Engineer: The target is a putative PTS system sugar transporter subunit IIA from Ichthyocystis, possibly just one domain of it: MSILSELLPPANVLVDVEVNSVKKLFELMGVFFENRYSLSKDVVYQALFARERLGSTMLAKSSGWAMPHAVITSISEVLCGLVLLRNSIVFDQRGWRASVFLFVLIPPSWRDRVSCVYNEWRLLSEQKDVVETVEGMDNPSALYQYLFHFSSN

The starting design is an 88-residue minibinder: DDDDDEEELEELAEELIEILERIEKNGGSDKEYKELKAVYRKMVKKSEDNEDYSLQEYHDLIIDVLEEIGNDRAEYLFKLFMIYLAFE

Backbone model:
């Protein structure tokens, strides 16, 4: 059973997203979590950037995938959003680009369990055929089905 | 000099790997998380004492050292450690 399929609602999958910077991406997702879960967009935005300043949340540099995350003390369950950009953006101070982002807002109670989420996303990002297939997708339902119903078999 | 700093960073990186492997194997205890935090604070202090590197640049250097010692697993363990730090 895929933990990501349990945590990520299909409605939280966004494709063909046009942003040109990490700042714009995090602003968009701050608004997304505010609208959907009544979080403060400023709290979400600042928490994501504070975590990113500790070190890039890029996965394998050849994949272009990342898992931006932050601990949000006001939530009691993990909140996930999956974003596929139309065009990659520079996401790492080394100049590496990313286009596929699993955003994970984490309640403090998940400290001992968050590694399962990270590991599942990382292993997907290491499969070249998966990465190549995802790159061209423009349908959120198809992307969700491909990634997570594929994993659940 | 720079060689001495790099050698001490390598020793800290090896210590991180040992702690992270115990946490992964055993599920982590308050003691082990305190050990992680203590090693991280040494790294932060080394970053602050070295005007040539920002904290993020120091973390990138740590990743490079971990790759040399422990390949893909070392990078995985360090990124897992960065996730654990988010709970602090």
């Amino acid at each position: 059973m895929s933990i990501l399929s349990e945590l990520l609602p299909p409605a939280n999958v966004l494709v063909d997203v046009e942003v040109n910077s990490v700042k714009k991406l995090f602003e968009l997702m701050g608004v997304f979590f505010e609208n959907r879960y009544s979080l403060s967009k400023d709290v979400v935005y600042q928490a994501l950037f504070a975590r990113e300043r500790l070190g890039s949340t890029m996965l394998a540099k050849s994949s272009g995938w990342a898992m931006p995350h932050a601990v949000i003390t006001s939530i009691s369950e993990v909140l996930c959003g999956l974003v596929l950009l139309r065009n990659s953006i520079v996401f790492d101070q080394r100049g590496w680009r990313a286009s596929v982002f699993l955003f994970v807002l984490i309640p403090p109670s998940w400290r001992d369990r968050v590694s399962c989420v990270y590991n599942e996303w990382r292993l997907l990002s290491e499969q070249k055929d998966v990465v190549e297939t995802v790159e061209g997708m423009d349908n959120p339902s198809a992307l969700y089905q491909y990634l997570f119903h594929f994993s659940s078999n | 000099d720079d060689d001495d700093d790099e050698e001490e960073l390598e020793e800290l990186a090896e210590e991180l790997i040992e702690i992270l492997e115990r946490i992964e194997k055993n599920g982590g205890s308050d003691k082990e998380y305190k050990e992680l935090k203590a090693v991280y604070r040494k790294m932060v202090k080394k970053s602050e004492d070295n005007e040539d590197y920002s904290l993020q640049e120091y973390h990138d250097l740590i990743i490079d050292v971990l790759e040399e010692i422990g390949n893909d697993r070392a990078e995985y363990l360090f990124k897992l450690f960065m996730i654990y730090l988010a709970f602090e």

Where do they meet?

Analyst: The site spans the target's strand residues H69, V71 and I106, helical stretches at R51 to L54 and V114 to E126, and nearby loops. The binder approaches with its second, third and fourth helices. All structures and effects here come from prediction, with no binding measured.

Engineer: Take each mutant against the incumbent, the best design so far. What do Y76M and F87V do in the binder's fourth helix?

Analyst: Predicted affinity is far lower. Y76 lies against the target's Y118 and R122, and F87 nestles among its V71, I106, P108, W110, R111 and V114. The mutant has no reliable placement. Valine probably underfills that largely nonpolar pocket, but the two effects can't be separated.

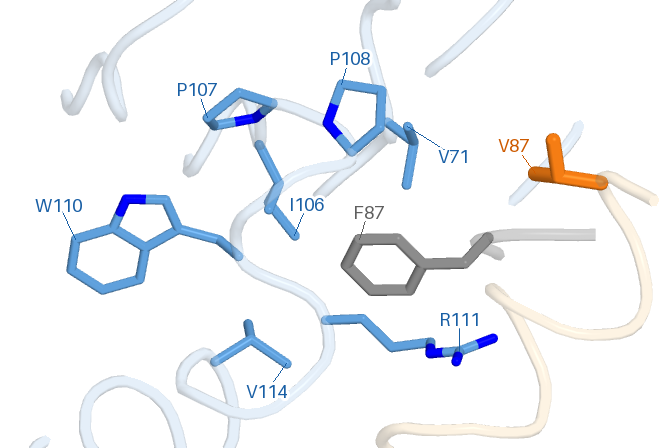
F87V is overlaid on the incumbent's pose near V71, I106 and V114, with the old side chain gray, the new one orange and target residues blue. These views use one predicted model apiece and draw its polar contacts as dashes; a bond that most other predictions lack is treated as absent in the text.

Engineer: What about L80Q, in the same helix?

Analyst: It is predicted to destabilize the complex greatly. Leucine rests on the target's S115, and with glutamine the binding mode becomes uncertain. A polar amide may be costly to bury here.

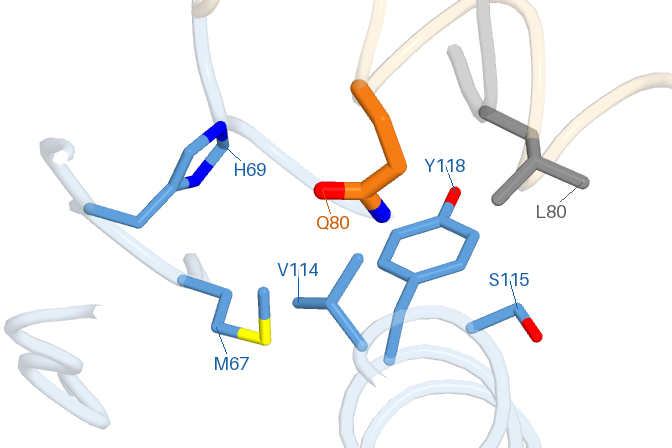
L80Q is overlaid on the incumbent's pose near the target's H69, S115 and Y118.

Engineer: And L80F with Y33R, in the second helix?

Analyst: Predicted affinity is much lower, with no dependable pose. Y33 leans on the target's R111 and hydrogen-bonds to its D112. Arginine might repel R111, or phenylalanine might crowd S115; either could be responsible.

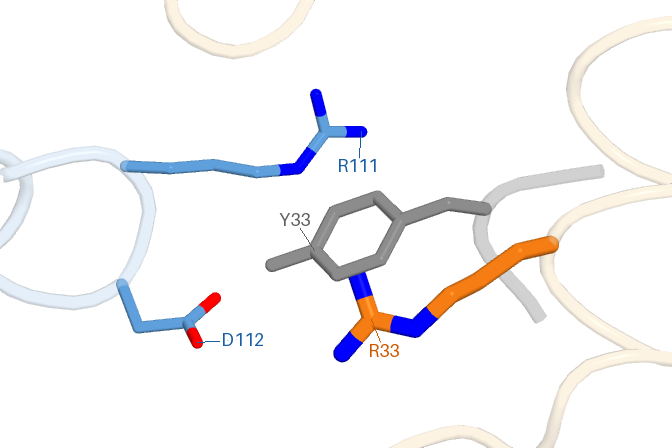
Y33R is shown with the target's R111 and D112.

Engineer: How does Y76F with F87L fare?

Analyst: The pair is predicted to destabilize the complex. Position 76 loses its hydroxyl and position 87 its ring. Both remain hydrophobic, but without a trustworthy pose I can't tell which loss matters.

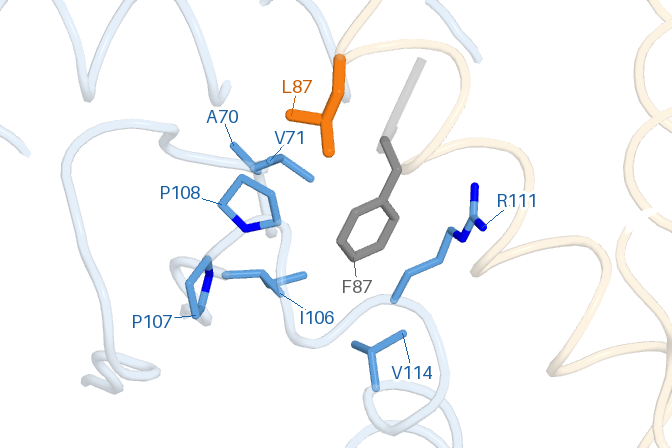
F87L is overlaid on the incumbent's pose among the target's V71, I106 and P108.

Engineer: What happens with F87Y?

Analyst: Predicted affinity is far lower, and the binder finds no settled position. The only addition is a hydroxyl, which suggests the pocket around the target's V71 and I106 lacks room or a hydrogen-bond partner for it.

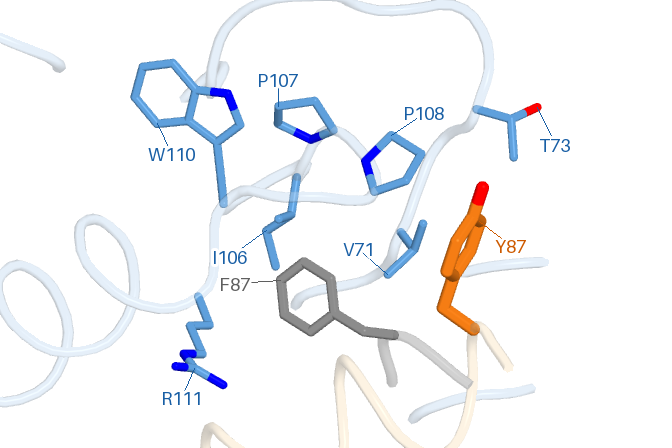
F87Y is shown among the target's V71, I106, P108 and W110.

Engineer: And L80N?

Analyst: This mutation is predicted to destabilize the complex severely, leaving the pose unresolved. Asparagine is close to leucine in size, so polarity beside the target's S115 is a plausible cause, as with glutamine.

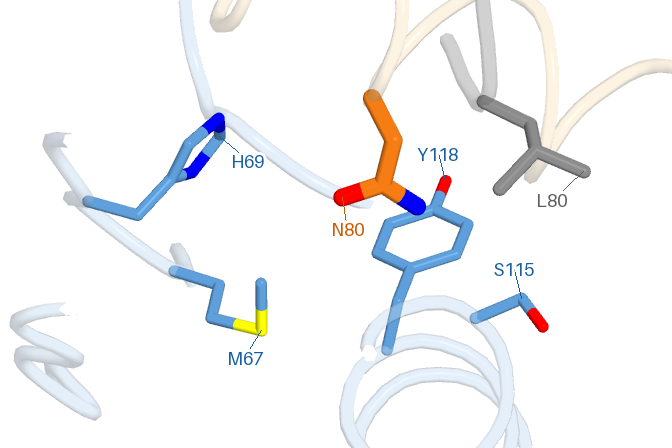
L80N is overlaid on the incumbent's pose near the target's S115 and Y118.

Engineer: What about Y33I with A86F?

Analyst: Predicted affinity is much lower, with no credible arrangement of the chains. Isoleucine can't make tyrosine's hydrogen bond to the target's D112. A86, in the fourth helix, only grazes the target's R51 and V71, but a ring may not fit there. Neither effect is isolated.

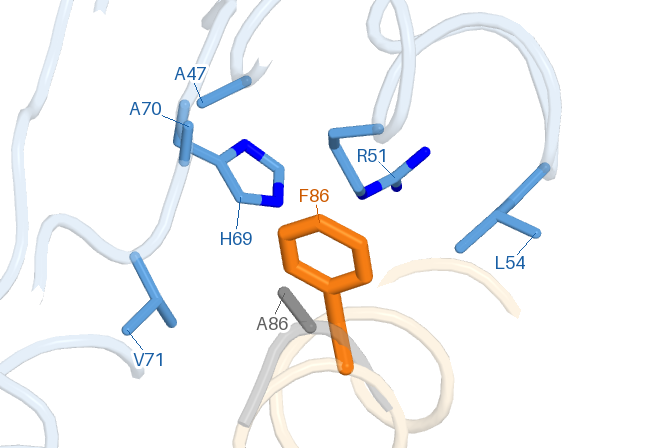
A86F is shown near the target's R51, L54 and V71.

Engineer: What does M82W do in that helix?

Analyst: It is predicted to destabilize the complex strongly. Flexible methionine sits against the target's L54, where a broad, rigid indole may be too bulky. The mutant's placement is too uncertain to confirm a clash.

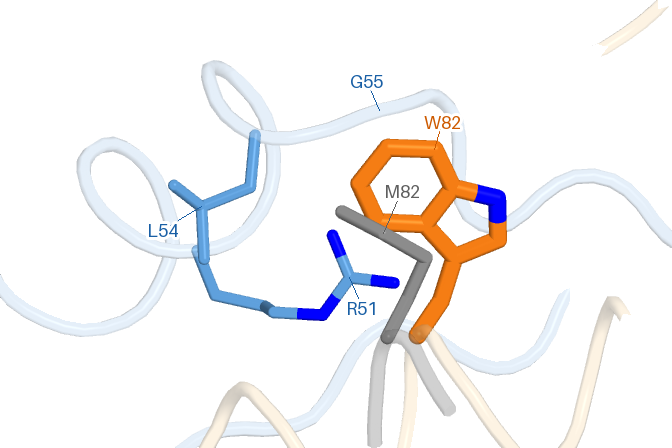
M82W is shown with the target's R51, L54 and G55.

Engineer: And K79Q, one turn back?

Analyst: Predicted affinity is higher, making this the incumbent. Lysine hydrogen-bonds to the backbone of the target's M58 and L59, while glutamine settles against its Y118. Elsewhere, the target's R94 gains contact with the binder's Q56 and loses its salt bridge to D64. A neutral amide may be easier to bury here than a charge.

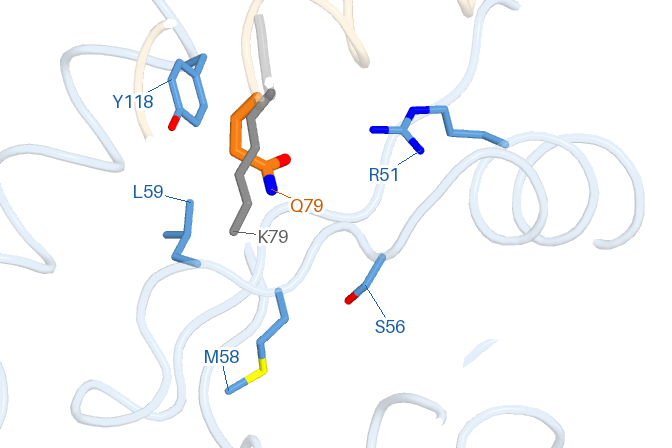
K79Q is shown near the target's M58, L59 and Y118.

Engineer: With Q79 carried forward, what about Y33E and L80Q?

Analyst: Together they are predicted to destabilize the complex greatly, and no clear pose emerges. Glutamate replaces the ring that meets the target's R111 and D112, but L80Q was already very damaging alone, so this says little about Y33E.

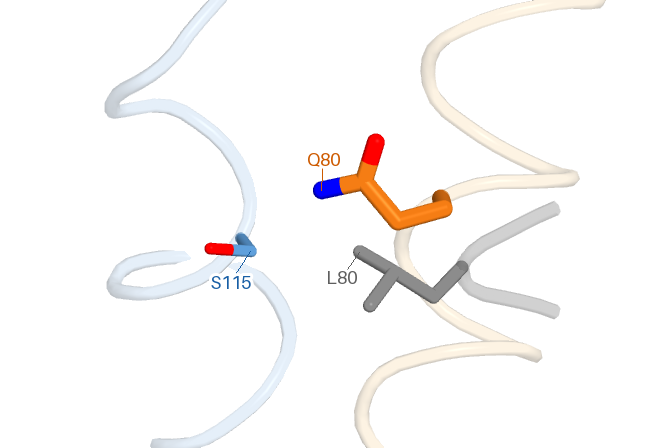
L80Q is shown beside the target's S115.

Engineer: How about L55P, in the third helix?

Analyst: Predicted affinity is lower. Leucine and proline both just brush the target's R53 and L54, so the contacts don't explain it. Proline lacks a backbone NH and might alter the local helix geometry.

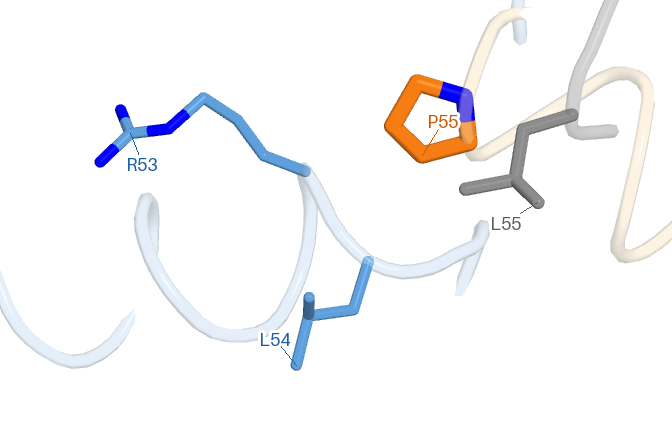
L55P is shown with the target's R53 and L54.

Engineer: And L80E?

Analyst: It is predicted to destabilize the complex. Glutamate still meets the target's S115, and the binder's H59 gains contact with the target's G55. However, the binder's D30 loses its salt bridge to R111, and Y33 leaves R111 and D112. Burying a carboxylate probably carries a cost.

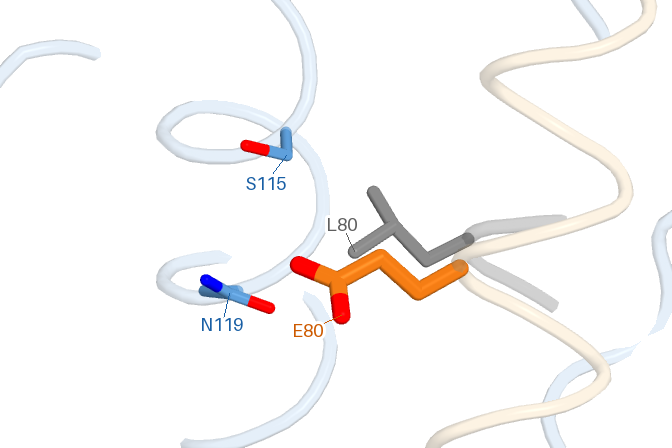
L80E is shown with the target's S115 and N119.

Engineer: What about L85N, in the fourth helix?

Analyst: Predicted affinity is far lower, with no reliable pose. L85 has only a glancing contact with the target's L54, which hardly accounts for that. Perhaps leucine supports the binder's own fold, and asparagine is also a poorer helix former.

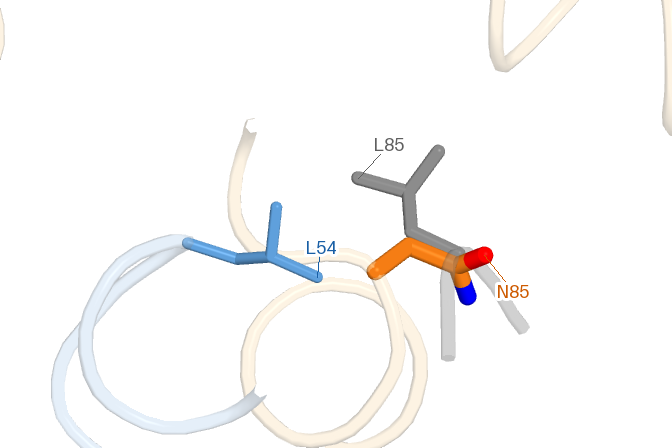
L85N is overlaid on the incumbent's pose beside the target's L54.

Engineer: What does Y76R do?

Analyst: It is predicted to stabilize the complex greatly and becomes the incumbent. Tyrosine lies along the target's Y118, N119 and R122. Arginine stays against R122, despite their like charges, and forms a salt bridge with the target's E126, a likely source of the gain.

The pose also shifts. The binder's L55 settles onto the target's L54, and its Q56 hydrogen-bonds to the target's Q93 and E52 backbone. The binder's D30 and Y33 lose their hold on R111 and D112, so those contacts appear dispensable.

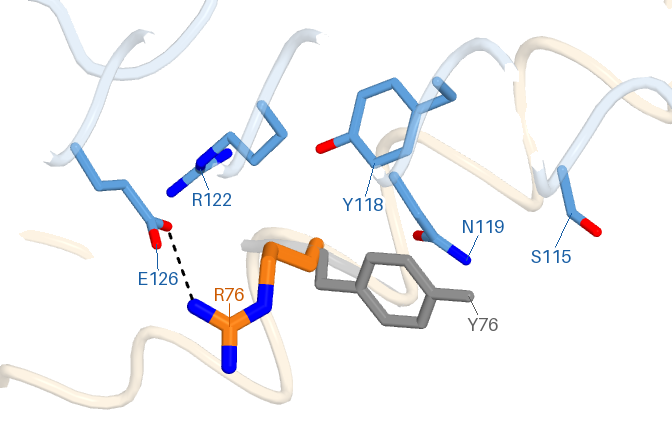
Y76R is shown with the target's Y118, R122 and E126.

Engineer: With Q79 and R76 in place, what about L55P and Q56S?

Analyst: Predicted affinity is higher, and both mutations join the incumbent. Proline only skims the target's L54. Serine keeps the hydrogen bond to the target's Q93 but gives up glutamine's contacts with E52, R53 and G55. These losses don't explain a gain. L55P alone lowered predicted affinity before the pose shifted, so neither mutation can take the credit.

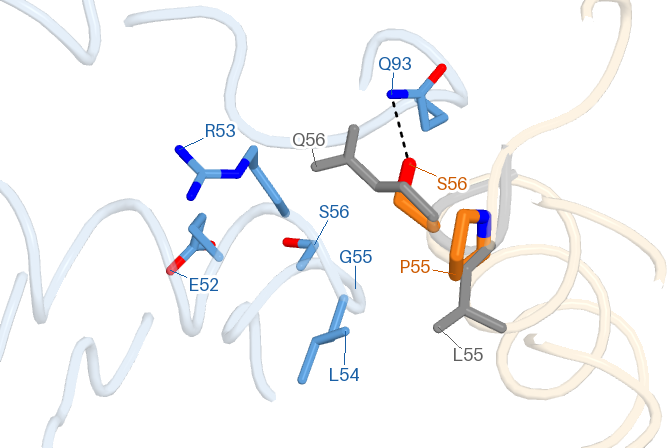
L55P and Q56S are shown near the target's R53, L54 and Q93.

Engineer: And L80E with I83V, both in the fourth helix?

Analyst: The combination is predicted to destabilize the complex strongly. L80 now touches the target's S115 and Y118; glutamate keeps Y118 and hydrogen-bonds to N119. Valine retains isoleucine's neighbours on the target, H69, V114 and Y118. The target's R111 gains a salt bridge with the binder's E88 but also has the like-charged K37 nearby. The binder's D60 loses its hold on the target's Q93 and S56 backbone. Either mutation could be responsible.

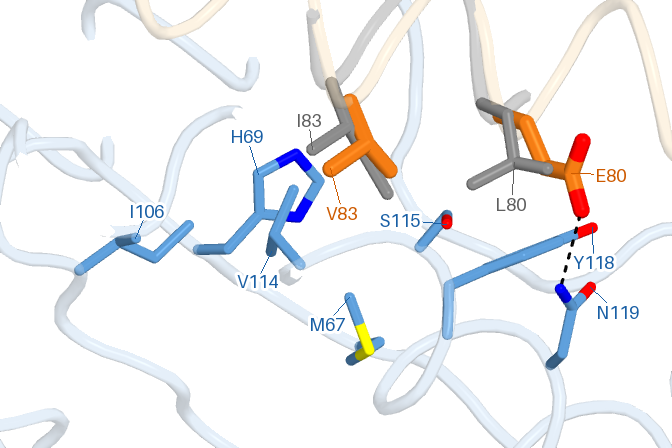
I83V and L80E are shown near the target's H69, V114, Y118 and N119.

Engineer: What about I83V alone?

Analyst: Predicted affinity is again far lower. Valine touches the target's H69 and V114 but no longer Y118. The binder's R76 also leaves Y118, and D60 loses its hydrogen bond to the target's S56 backbone. Isoleucine's extra carbon seems to fill space that helps seat the helix.

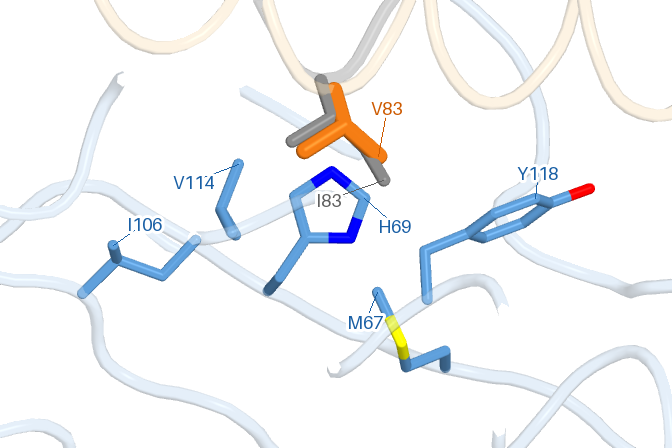
I83V is shown with the target's H69, V114 and Y118.

Engineer: And L80E with D30K, in the second helix?

Analyst: This mutant is predicted to destabilize the complex greatly. Neither aspartate nor lysine at 30 has a lasting target contact. E80 keeps the target's S115 and Y118 and adds a hydrogen bond to N119, while the binder's D60 again loses the target's Q93 and S56 backbone. L80E is the likelier cause, given its earlier result alone, though D30K may contribute.

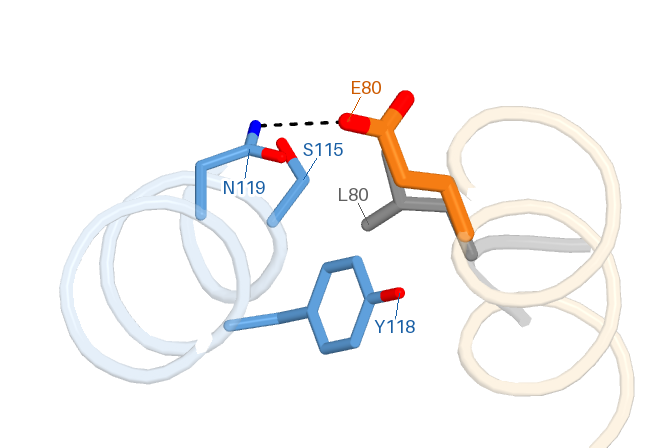
L80E is shown with the target's S115, Y118 and N119.

Engineer: Which design is best overall?

Analyst: The one carrying L55P, Q56S, Y76R and K79Q. Its predicted affinity is far higher than the starting design's, and its interface is modelled with confidence: DDDDDEEELEELAEELIEILERIEKNGGSDKEYKELKAVYRKMVKKSEDNEDYSPSEYHDLIIDVLEEIGNDRAERLFQLFMIYLAFE

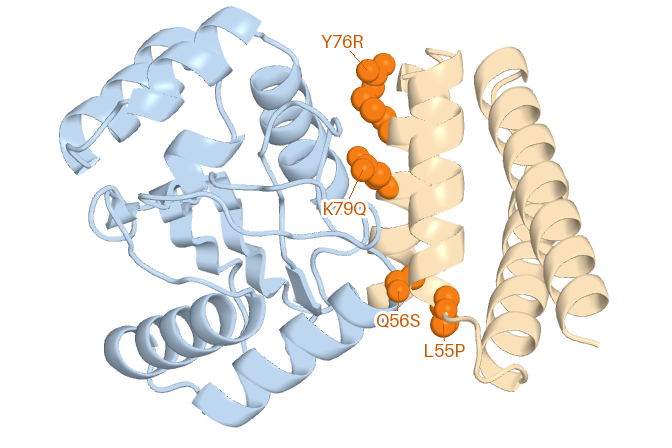
The final complex has the target in pale blue, the binder in pale orange and the mutated side chains as orange spheres.

Engineer: What does this target want from a binder?

Analyst: The predictions favor a closely fitted nonpolar face on the fourth helix. That means F87 in the pocket by the target's V71, I106 and V114, I83 against its H69 and Y118, L80 against S115 and Y118, and M82 against R51 and L54.

Beside that face, they favor arginine at 76, reaching the target's E126, and glutamine at 79, which in the final model hydrogen-bonds to the target's Y118, R122 and M58 backbone. The third helix adds polar contacts: the binder's S56 and D60 bond to the target's Q93, and D64 pairs with its K61 and R94, though positions 60 and 64 are never varied. P55 and S56 are favored only as a pair in the shifted pose.

The predictions argue against polar or acidic side chains at 80, a hydroxyl on the ring at 87, valine at 83, tryptophan at 82 and asparagine at 85. Smaller residues at 87 and phenylalanine at 80 or 86 also look unfavorable, but appear only alongside other mutations.